Minibinder design against an amidase domain-containing protein

The target is an amidase domain-containing protein from an Acidobacteriota bacterium.

Target sequence: MKHLKIGYFEEHASAPVTAETRDAVRAAASALQGRGMSVEPFDCTWLSEAGDHWWTLFVRLGGELLQKEFKERESEKSSILIFSTRPPSKEELLAAWFQRDVLRLKLEKQMEEFPILLCPVCSVPAFHHGEREWQIGSRRVSYMRAMSYTQWFNLLGNPALVVPVGQSPEGLPIGVQLVGRANEEERLLKVGRELQAAIGSPRLAPMMAMGDLTAAG

Starting binder: GVRISAEADYMADNPYILVTIERDGKRILAIIDVELRPGAEKTKRQKVKDLDLTFEVERDERDVDVRVRRD

Predicted complex (target, then binder):
């Protein structure tokens, strides 16, 4: 693990993040550096290109398939339905598939230098039931846009891990995303455990317990 | 009761409507991929479960507003 190069980015312009989310990514980067890893900026600017192809393949074409995936993760209290009113043409599908492969190769090339990436998992901390839009600075961010960071790597097919690393001022959990190279899941898990060990103090959780309300008030 | 709200946004260059339906203690999020180019119909219909919904879409230079009603 020592001398392992971690590429990181704390925000992409297409999916702004809250200050506490950005701070959580920075804290994770510092924790990994404290474990002897080299954490360096990663050029993520092109990742937004994955968003169009994700939408074409997962929403416009694969809406029913993505729907089934959401049902497997569905809670008793919520569900997600997807309706595609603009199915892609054969030309659009071929272009999206080709571009996905181009982007996969681009990512693989960059990850030769940075076998692990550290980035946000979501634009916002975990959120209250019913929230689906947020104001981040001067920008309005919807539910789907807030989820961009996982969508990109879902399209590109890399293994990814979410590690809880902090809390919002309201006590909502904040995770970060670690991304590994294809077929290198073991290294990804080891880095995740190192990060968790560096920041996983039991004291980070006590303020979320409902029993502490009597002590505070 | 049934509570329904809708909003429009973009995923990259792909417009969509996000519908939130709250019913019997459950929430349904409906993601509806739509066309919003000039000349497109300003009224859209979509059946979500047993609900027949009509959306009215208004565009200005920077924002897309959407309103939803049950039929």
């Amino acid at each position: 693990m020592k001398h392992l190069k971690i590429g990181y980015f704390e925000e992409h312009a297409s999916a702004p993040v809250t200050a506490e989310t950005r701070d959580a990514v920075r804290a994770a980067a510092s924790a990994l550096q404290g474990r002897g890893m080299s954490v360096e900026p990663f050029d993520c600017t092109w990742l937004s290109e994955a968003g169009d192809h994700w939408w074409t393949l997962f929403v416009r074409l694969g809406g029913e398939l993505l729907q089934k995936e959401f049902k497997e993760r569905e809670s008793e209290k919520s569900s997600i339905l997807i309706f595609s009113t603009r199915p892609p043409s054969k030309e659009e599908l071929l272009a999206a598939w080709f571009q996905r492969d181009v982007l996969r190769l681009k990512l693989e090339k960059q990850m030769e230098e940075f076998p692990i990436l550290l980035c946000p998992v979501c634009s916002v901390p975990a959120f209250h039931h019913g929230e689906r839009e947020w104001q981040i600075g001067s920008r309005r961010v919807s539910y789907m846009r807030a989820m961009s960071y996982t969508q990109w790597f879902n399209l590109l097919g890399n293994p990814a891990l979410v590690v809880p690393v902090g809390q919002s001022p309201e006590g909502l959990p904040i995770g970060v995303q670690l991304v590994g190279r294809a077929n290198e899941e073991e290294r990804l898990l080891k880095v995740g455990r190192e990060l968790q060990a560096a920041i996983g103090s039991p004291r980070l959780a006590p303020m979320m317990a409902m029993g502490d309300l009597t002590a505070a008030g | 009761g049934v509570r329904i709200s809708a909003e429009a946004d973009y995923m990259a260059d792909n417009p969509y409507i996000l519908v939130t339906i709250e019913r019997d203690g459950k929430r349904i999020l409906a993601i509806i991929d739509v066309e919003l180019r000039p000349g497109a119909e300003k009224t859209k219909r979509q059946k979500v479960k047993d609900l027949d919904l009509t959306f009215e879409v208004e565009r200005d230079e920077r924002d897309v507003d959407v309103r939803v009603r049950r039929d």

All structures and binding outcomes here are computed predictions, not measurements.

The first candidate swaps the binder's E to F at position 35 and K to R at position 49. Both sit in loops, E35 grazing the target's R86 and K49 resting against its L81. Grafting the pair onto the baseline, initially the starting binder, loosens its predicted grip. F35 lies against R86 and R49 still meets L81, but the backbone of binder D13 loses a hydrogen bond to target D52, which may be the cost.

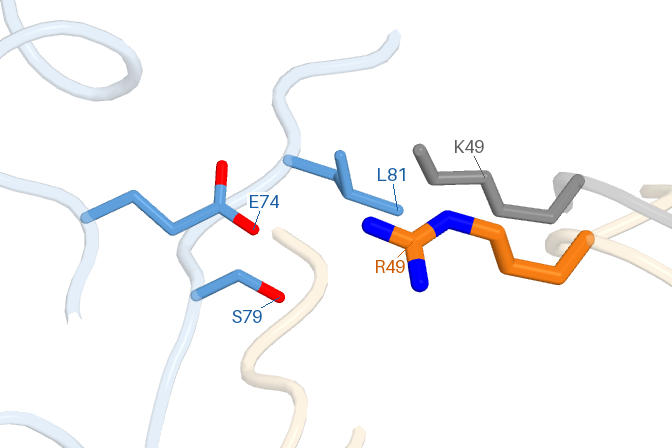
K to R at position 49 near target E74, S79 and L81, with the old side chain gray, the new one orange and target residues blue. Each close-up shows one of several predicted models, with close polar atoms joined by dashes; some don't hold up in repeat predictions, and the text doesn't count them.

Next come E to L at position 7 and A to Y at position 8, in the first strand. E7 sits against the target's like-charged E133, while A8 has no lasting contact. Our model suggests that these swaps greatly hinder recognition. No reliable pose emerges, so the contacts cannot explain why.

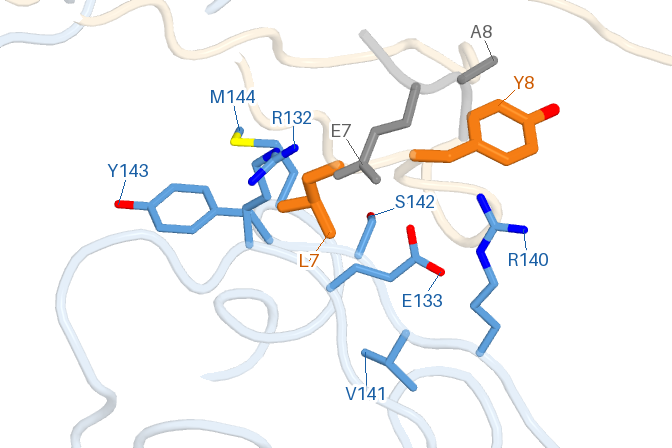
L7 and Y8 overlaid on the baseline pose, near target R132, E133 and R140 to M144.

Candidate 3 swaps S to T at position 5, which hydrogen-bonds to target R132, and I to V at position 32, which touches target F83. In this variant, the binder's predicted hold is weaker. T5 loses the bond, and V32 still reaches F83. The missing bond or the smaller hydrophobic surface could be responsible.

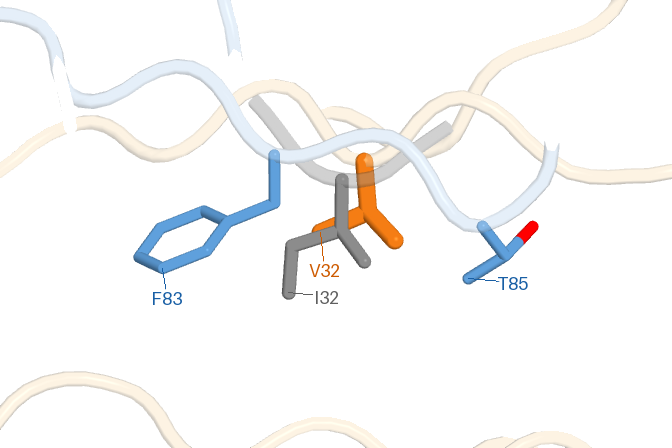
I to V at position 32, beside target F83 and T85.

Candidate 4 swaps A to P at position 30 and D to Y at position 33, in the third strand. A30 touches target F83. D33 hydrogen-bonds to target W55, forms a salt bridge with R86 and bonds to the backbone around F83 and T85. The pair rates as a heavy loss for predicted binding, with no dependable pose. Proline may distort the strand, and tyrosine lacks aspartate's charge and compact shape.

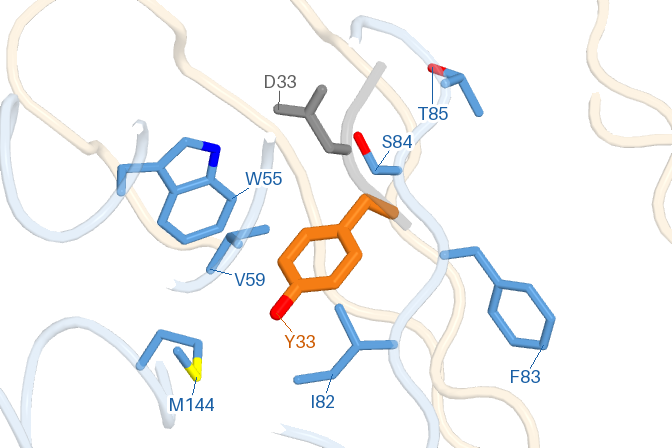
D to Y at position 33 overlaid on the baseline pose, near target W55, V59, F83 and T85.

Candidate 5 swaps Y to M at position 16 and R to K at position 27. Y16, in the second strand, lies against target W55 and M144 and hydrogen-bonds to S142 and the M144 backbone. R27 pairs its backbone with target K77 and S79 and touches H129. Adding these swaps is predicted to loosen the grip sharply, and the binder finds no convincing placement. Losing the ring or arginine's broad tip could matter.

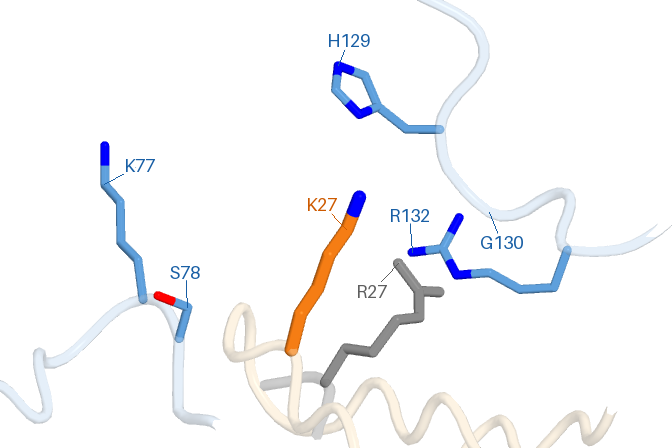
R to K at position 27, near target K77, H129, G130 and R132.

Candidate 6 swaps E to F at position 7, beside target E133, and I to E at position 32, against target F83. The model suggests that recognition suffers badly. The pose is uncertain, but an acid is plausibly a poor partner for the greasy ring of F83.

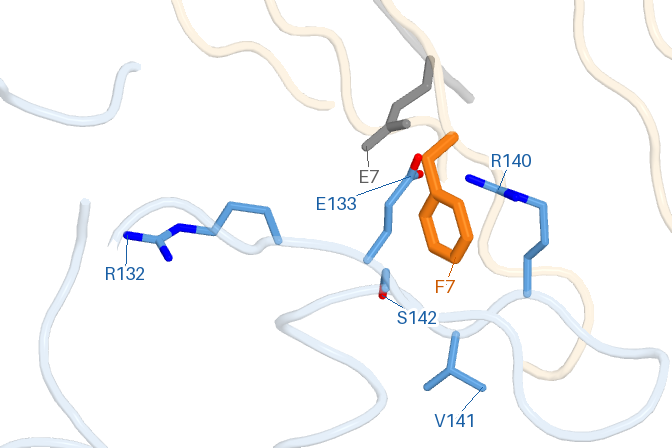
E to F at position 7, near target R132, E133, R140 and S142.

Candidate 7 swaps N to W at position 14 and D to E at position 33. N14 opens the second strand, hydrogen-bonding to target D52 and R86, and both old residues touch target W55. This variant's computed hold is far weaker, with no trustworthy pose. Since E33 keeps the charge, its extra length or the bulk of W14 may be the trouble.

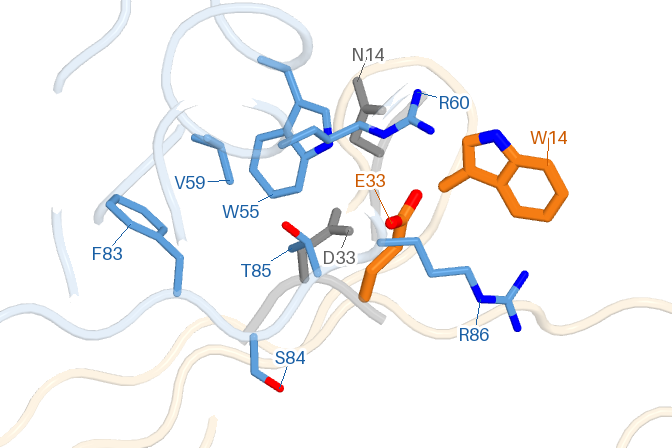
W14 and E33 near target W55, R60, F83 and R86.

Candidate 8 swaps G to S at position 25, a loop residue brushing target K77, and Q to L at position 46, which meets target F83 from the fourth strand. This counts as a loss for predicted binding. Neither new residue keeps a steady contact. The backbone of binder R27 trades target K77 and S79 for I80, and binder I28 leaves L81, suggesting that the strand pairing slips.

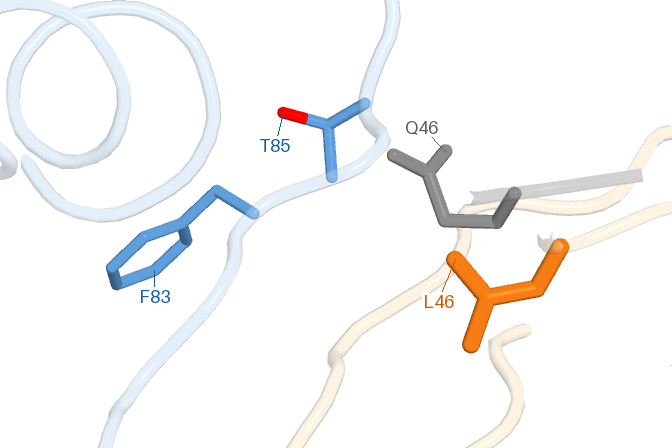
Q to L at position 46, near target F83 and T85.

Candidate 9 swaps A to D at position 8, which has no regular partner, and I to P at position 28, which rests on target L81. Grafting these onto the baseline greatly loosens its modelled grip, leaving no credible pose. Proline has no backbone NH and may disrupt the third strand where it runs alongside the target.

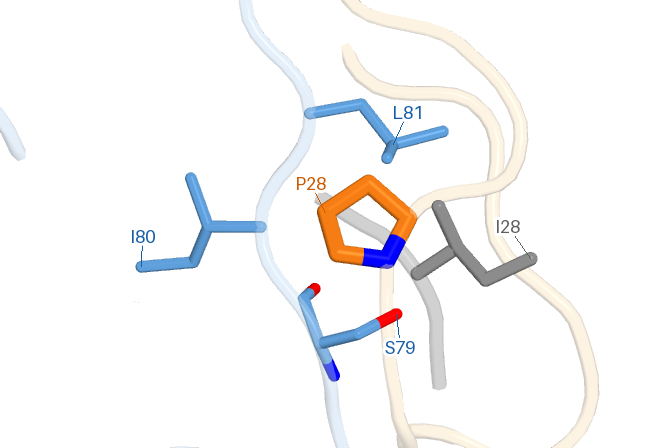
I to P at position 28 overlaid on the baseline pose, beside target S79, I80 and L81.

Candidate 10 swaps Y to F at position 16 and I to T at position 28. Y16 offers its ring to target W55 and M144 and its hydroxyl to S142 and M144, while I28 touches target L81. Our model suggests that the pair enhances recognition, and it becomes the baseline. F16 keeps the ring contacts, so the lost hydrogen bonds appear dispensable. T28 retains L81 and adds a hydrogen bond to target S79, a plausible but unisolated source of the gain.

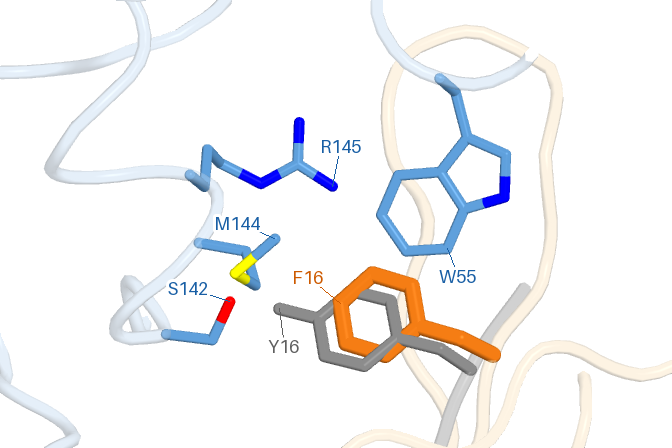
Y to F at position 16, near target W55, S142, M144 and R145.

Candidate 11 swaps A to R at position 12, in a loop against target G51 and D52, and D to Y at position 33, which engages target W55 and R86. Here the predicted hold is much weaker, and the pose is unresolved. Arginine may be too large for its spot, though Y33 is again a suspect.

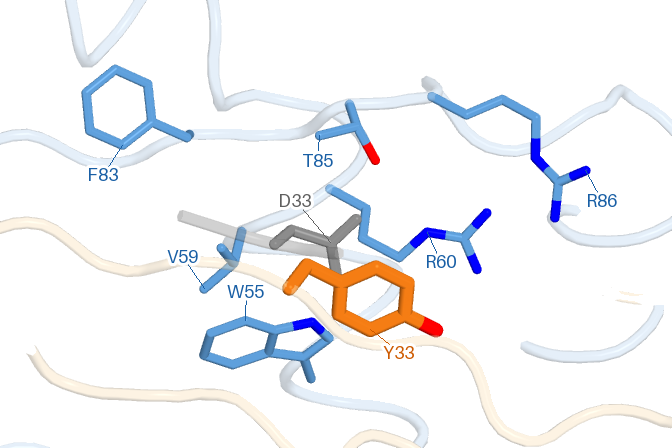
D to Y at position 33, near target W55, R60, F83 and R86.

Candidate 12 swaps D to N at position 13 and V to I at position 48. D13 bonds through its backbone to target D52 but places acid beside acid, and V48 touches target F83 from the fourth strand. The pair is a win for predicted binding and joins F16 and T28 in the baseline. N13 keeps the backbone bond and adds hydrogen bonding and close contact with D52, while I48 stays on F83. Relief of charge repulsion probably helps, and the larger hydrophobic side chain may too.

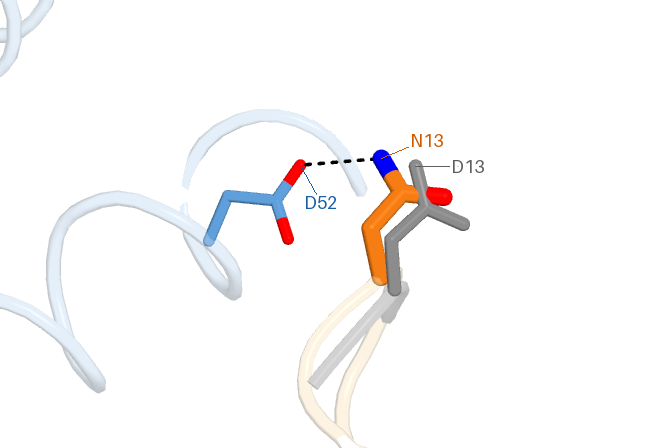
D to N at position 13, beside target D52.

Candidate 13 swaps T to V at position 28, which contacts target S79 and L81, and L to M at position 29. L29 pairs its backbone with those same residues and leans on target R132 and Y143. Adding both is expected to loosen the grip severely, and no reliable pose remains. Valine cannot make threonine's hydrogen bond, but neither can the starting I28, which docks, so M29 may contribute.

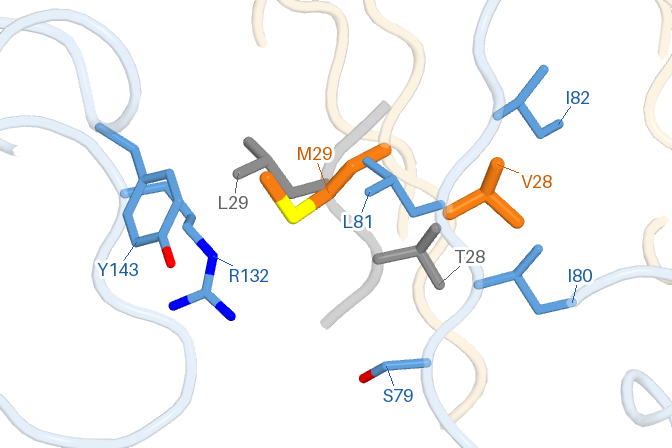
V28 and M29 near target S79 to I82, R132 and Y143.

Candidate 14 swaps E to N at position 7 and D to Y at position 33. In this baseline, E7 forms a salt bridge with target R140, as D33 does with R86. The model points to greatly hindered recognition and cannot settle on a pose. Both bridging charges are gone. Y33 now coincides with this result alongside three different swaps, which implicates it without isolating it.

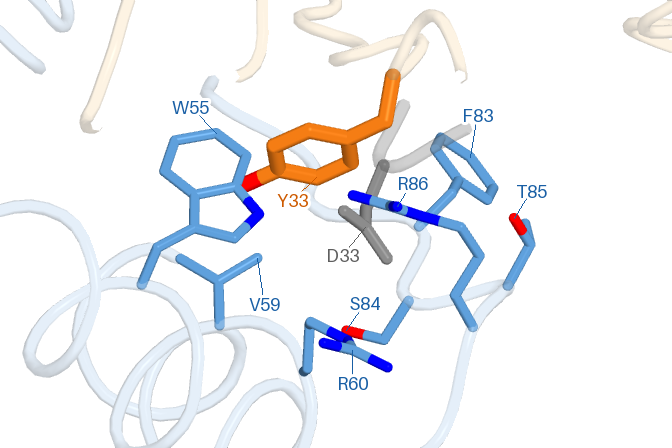
D to Y at position 33 overlaid on the baseline pose, near target W55, R60, T85 and R86.

Candidate 15 swaps N to E at position 14, which bonds to target D52 and touches W55, and K to F at position 47, which only skims target F83. This variant's predicted hold is far weaker. E14 gains a salt bridge to target R86 but replaces the D52 hydrogen bond with a like-charge encounter, and F47 finds no steady partner. Binder S5 and L18 also lose target R132. Repulsion from D52 may outweigh the new bridge.

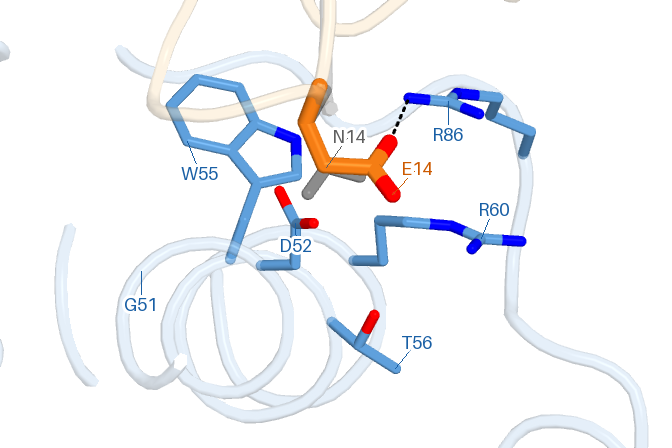
N to E at position 14, near target D52, W55, R60 and R86.

Candidate 16 swaps R to Y at position 27 and T to I at position 28. R27 pairs with target K77 and S79 and bonds to the G130 backbone, while T28 contacts S79 and L81. This amounts to a major loss for predicted binding. The pose shifts: Y27 pairs with target I80 and touches H129, and I28 moves to I80 and I82. Because I28 sits on L81 in the starting binder, tyrosine is the likelier cause of the slip.

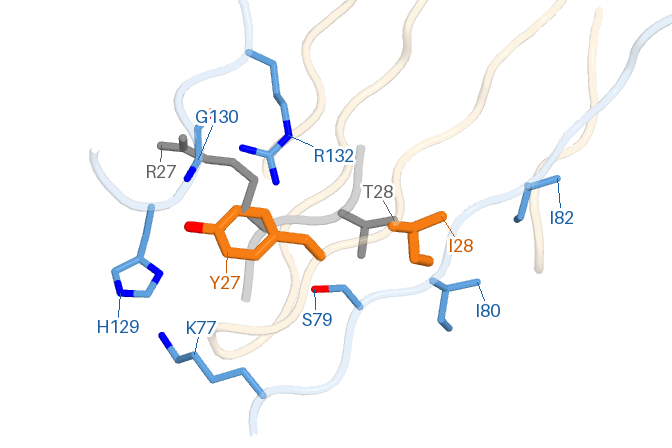
Y27 and I28 near target K77, S79, I80, I82 and G130.

Candidate 17 swaps E to K at position 7, between target E133 and R140, and L to K at position 29, against target R132 and Y143. Grafting these onto the baseline markedly loosens its computed grip. K7 bridges to E133 but faces the like charge of R140. K29 keeps its backbone pairing but loses Y143, and binder S5 and L18 lose R132. Trading leucine for a positive charge beside R132 is a plausible cause.

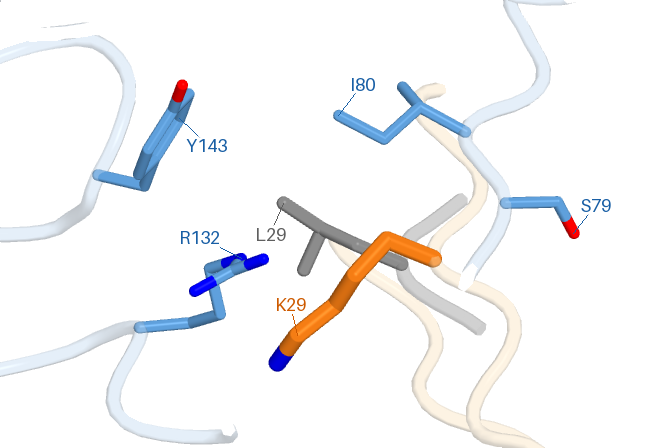
L to K at position 29, near target S79, I80, R132 and Y143.

The best design is candidate 12, carrying N13, F16, T28 and I48. It has a confidently modelled interface and is predicted to bind far better than the start.

Final binder: GVRISAEADYMANNPFILVTIERDGKRTLAIIDVELRPGAEKTKRQKIKDLDLTFEVERDERDVDVRVRRD

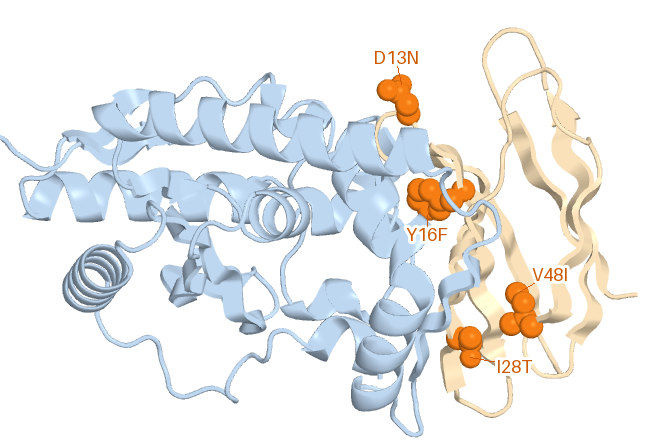
The final complex, with the target pale blue, the binder pale orange and side chains that differ from the start as orange spheres.

The predictions favor a binder whose third strand, from positions 27 to 33, pairs backbone to backbone with the target's K77 to F83. Along it they favor R27, a small hydroxyl-bearing T28 beside target S79, a hydrophobic L29 against target Y143, and a short acidic D33 between target W55 and R86. Binder M11, F16 and I31 supply nonpolar cover for target W55 and M144, while A30, I32, Q46 and I48 surround target F83. Neutral amides at binder positions 13 and 14 suit target D52, and binder S5 and E7 provide polar partners for target R132 and R140.

The models argue against proline in the pairing strand, acids facing target D52 or F83, lysine at binder position 29, and larger residues at position 33. Every swap is tested in a pair, so these preferences for individual positions remain inferences.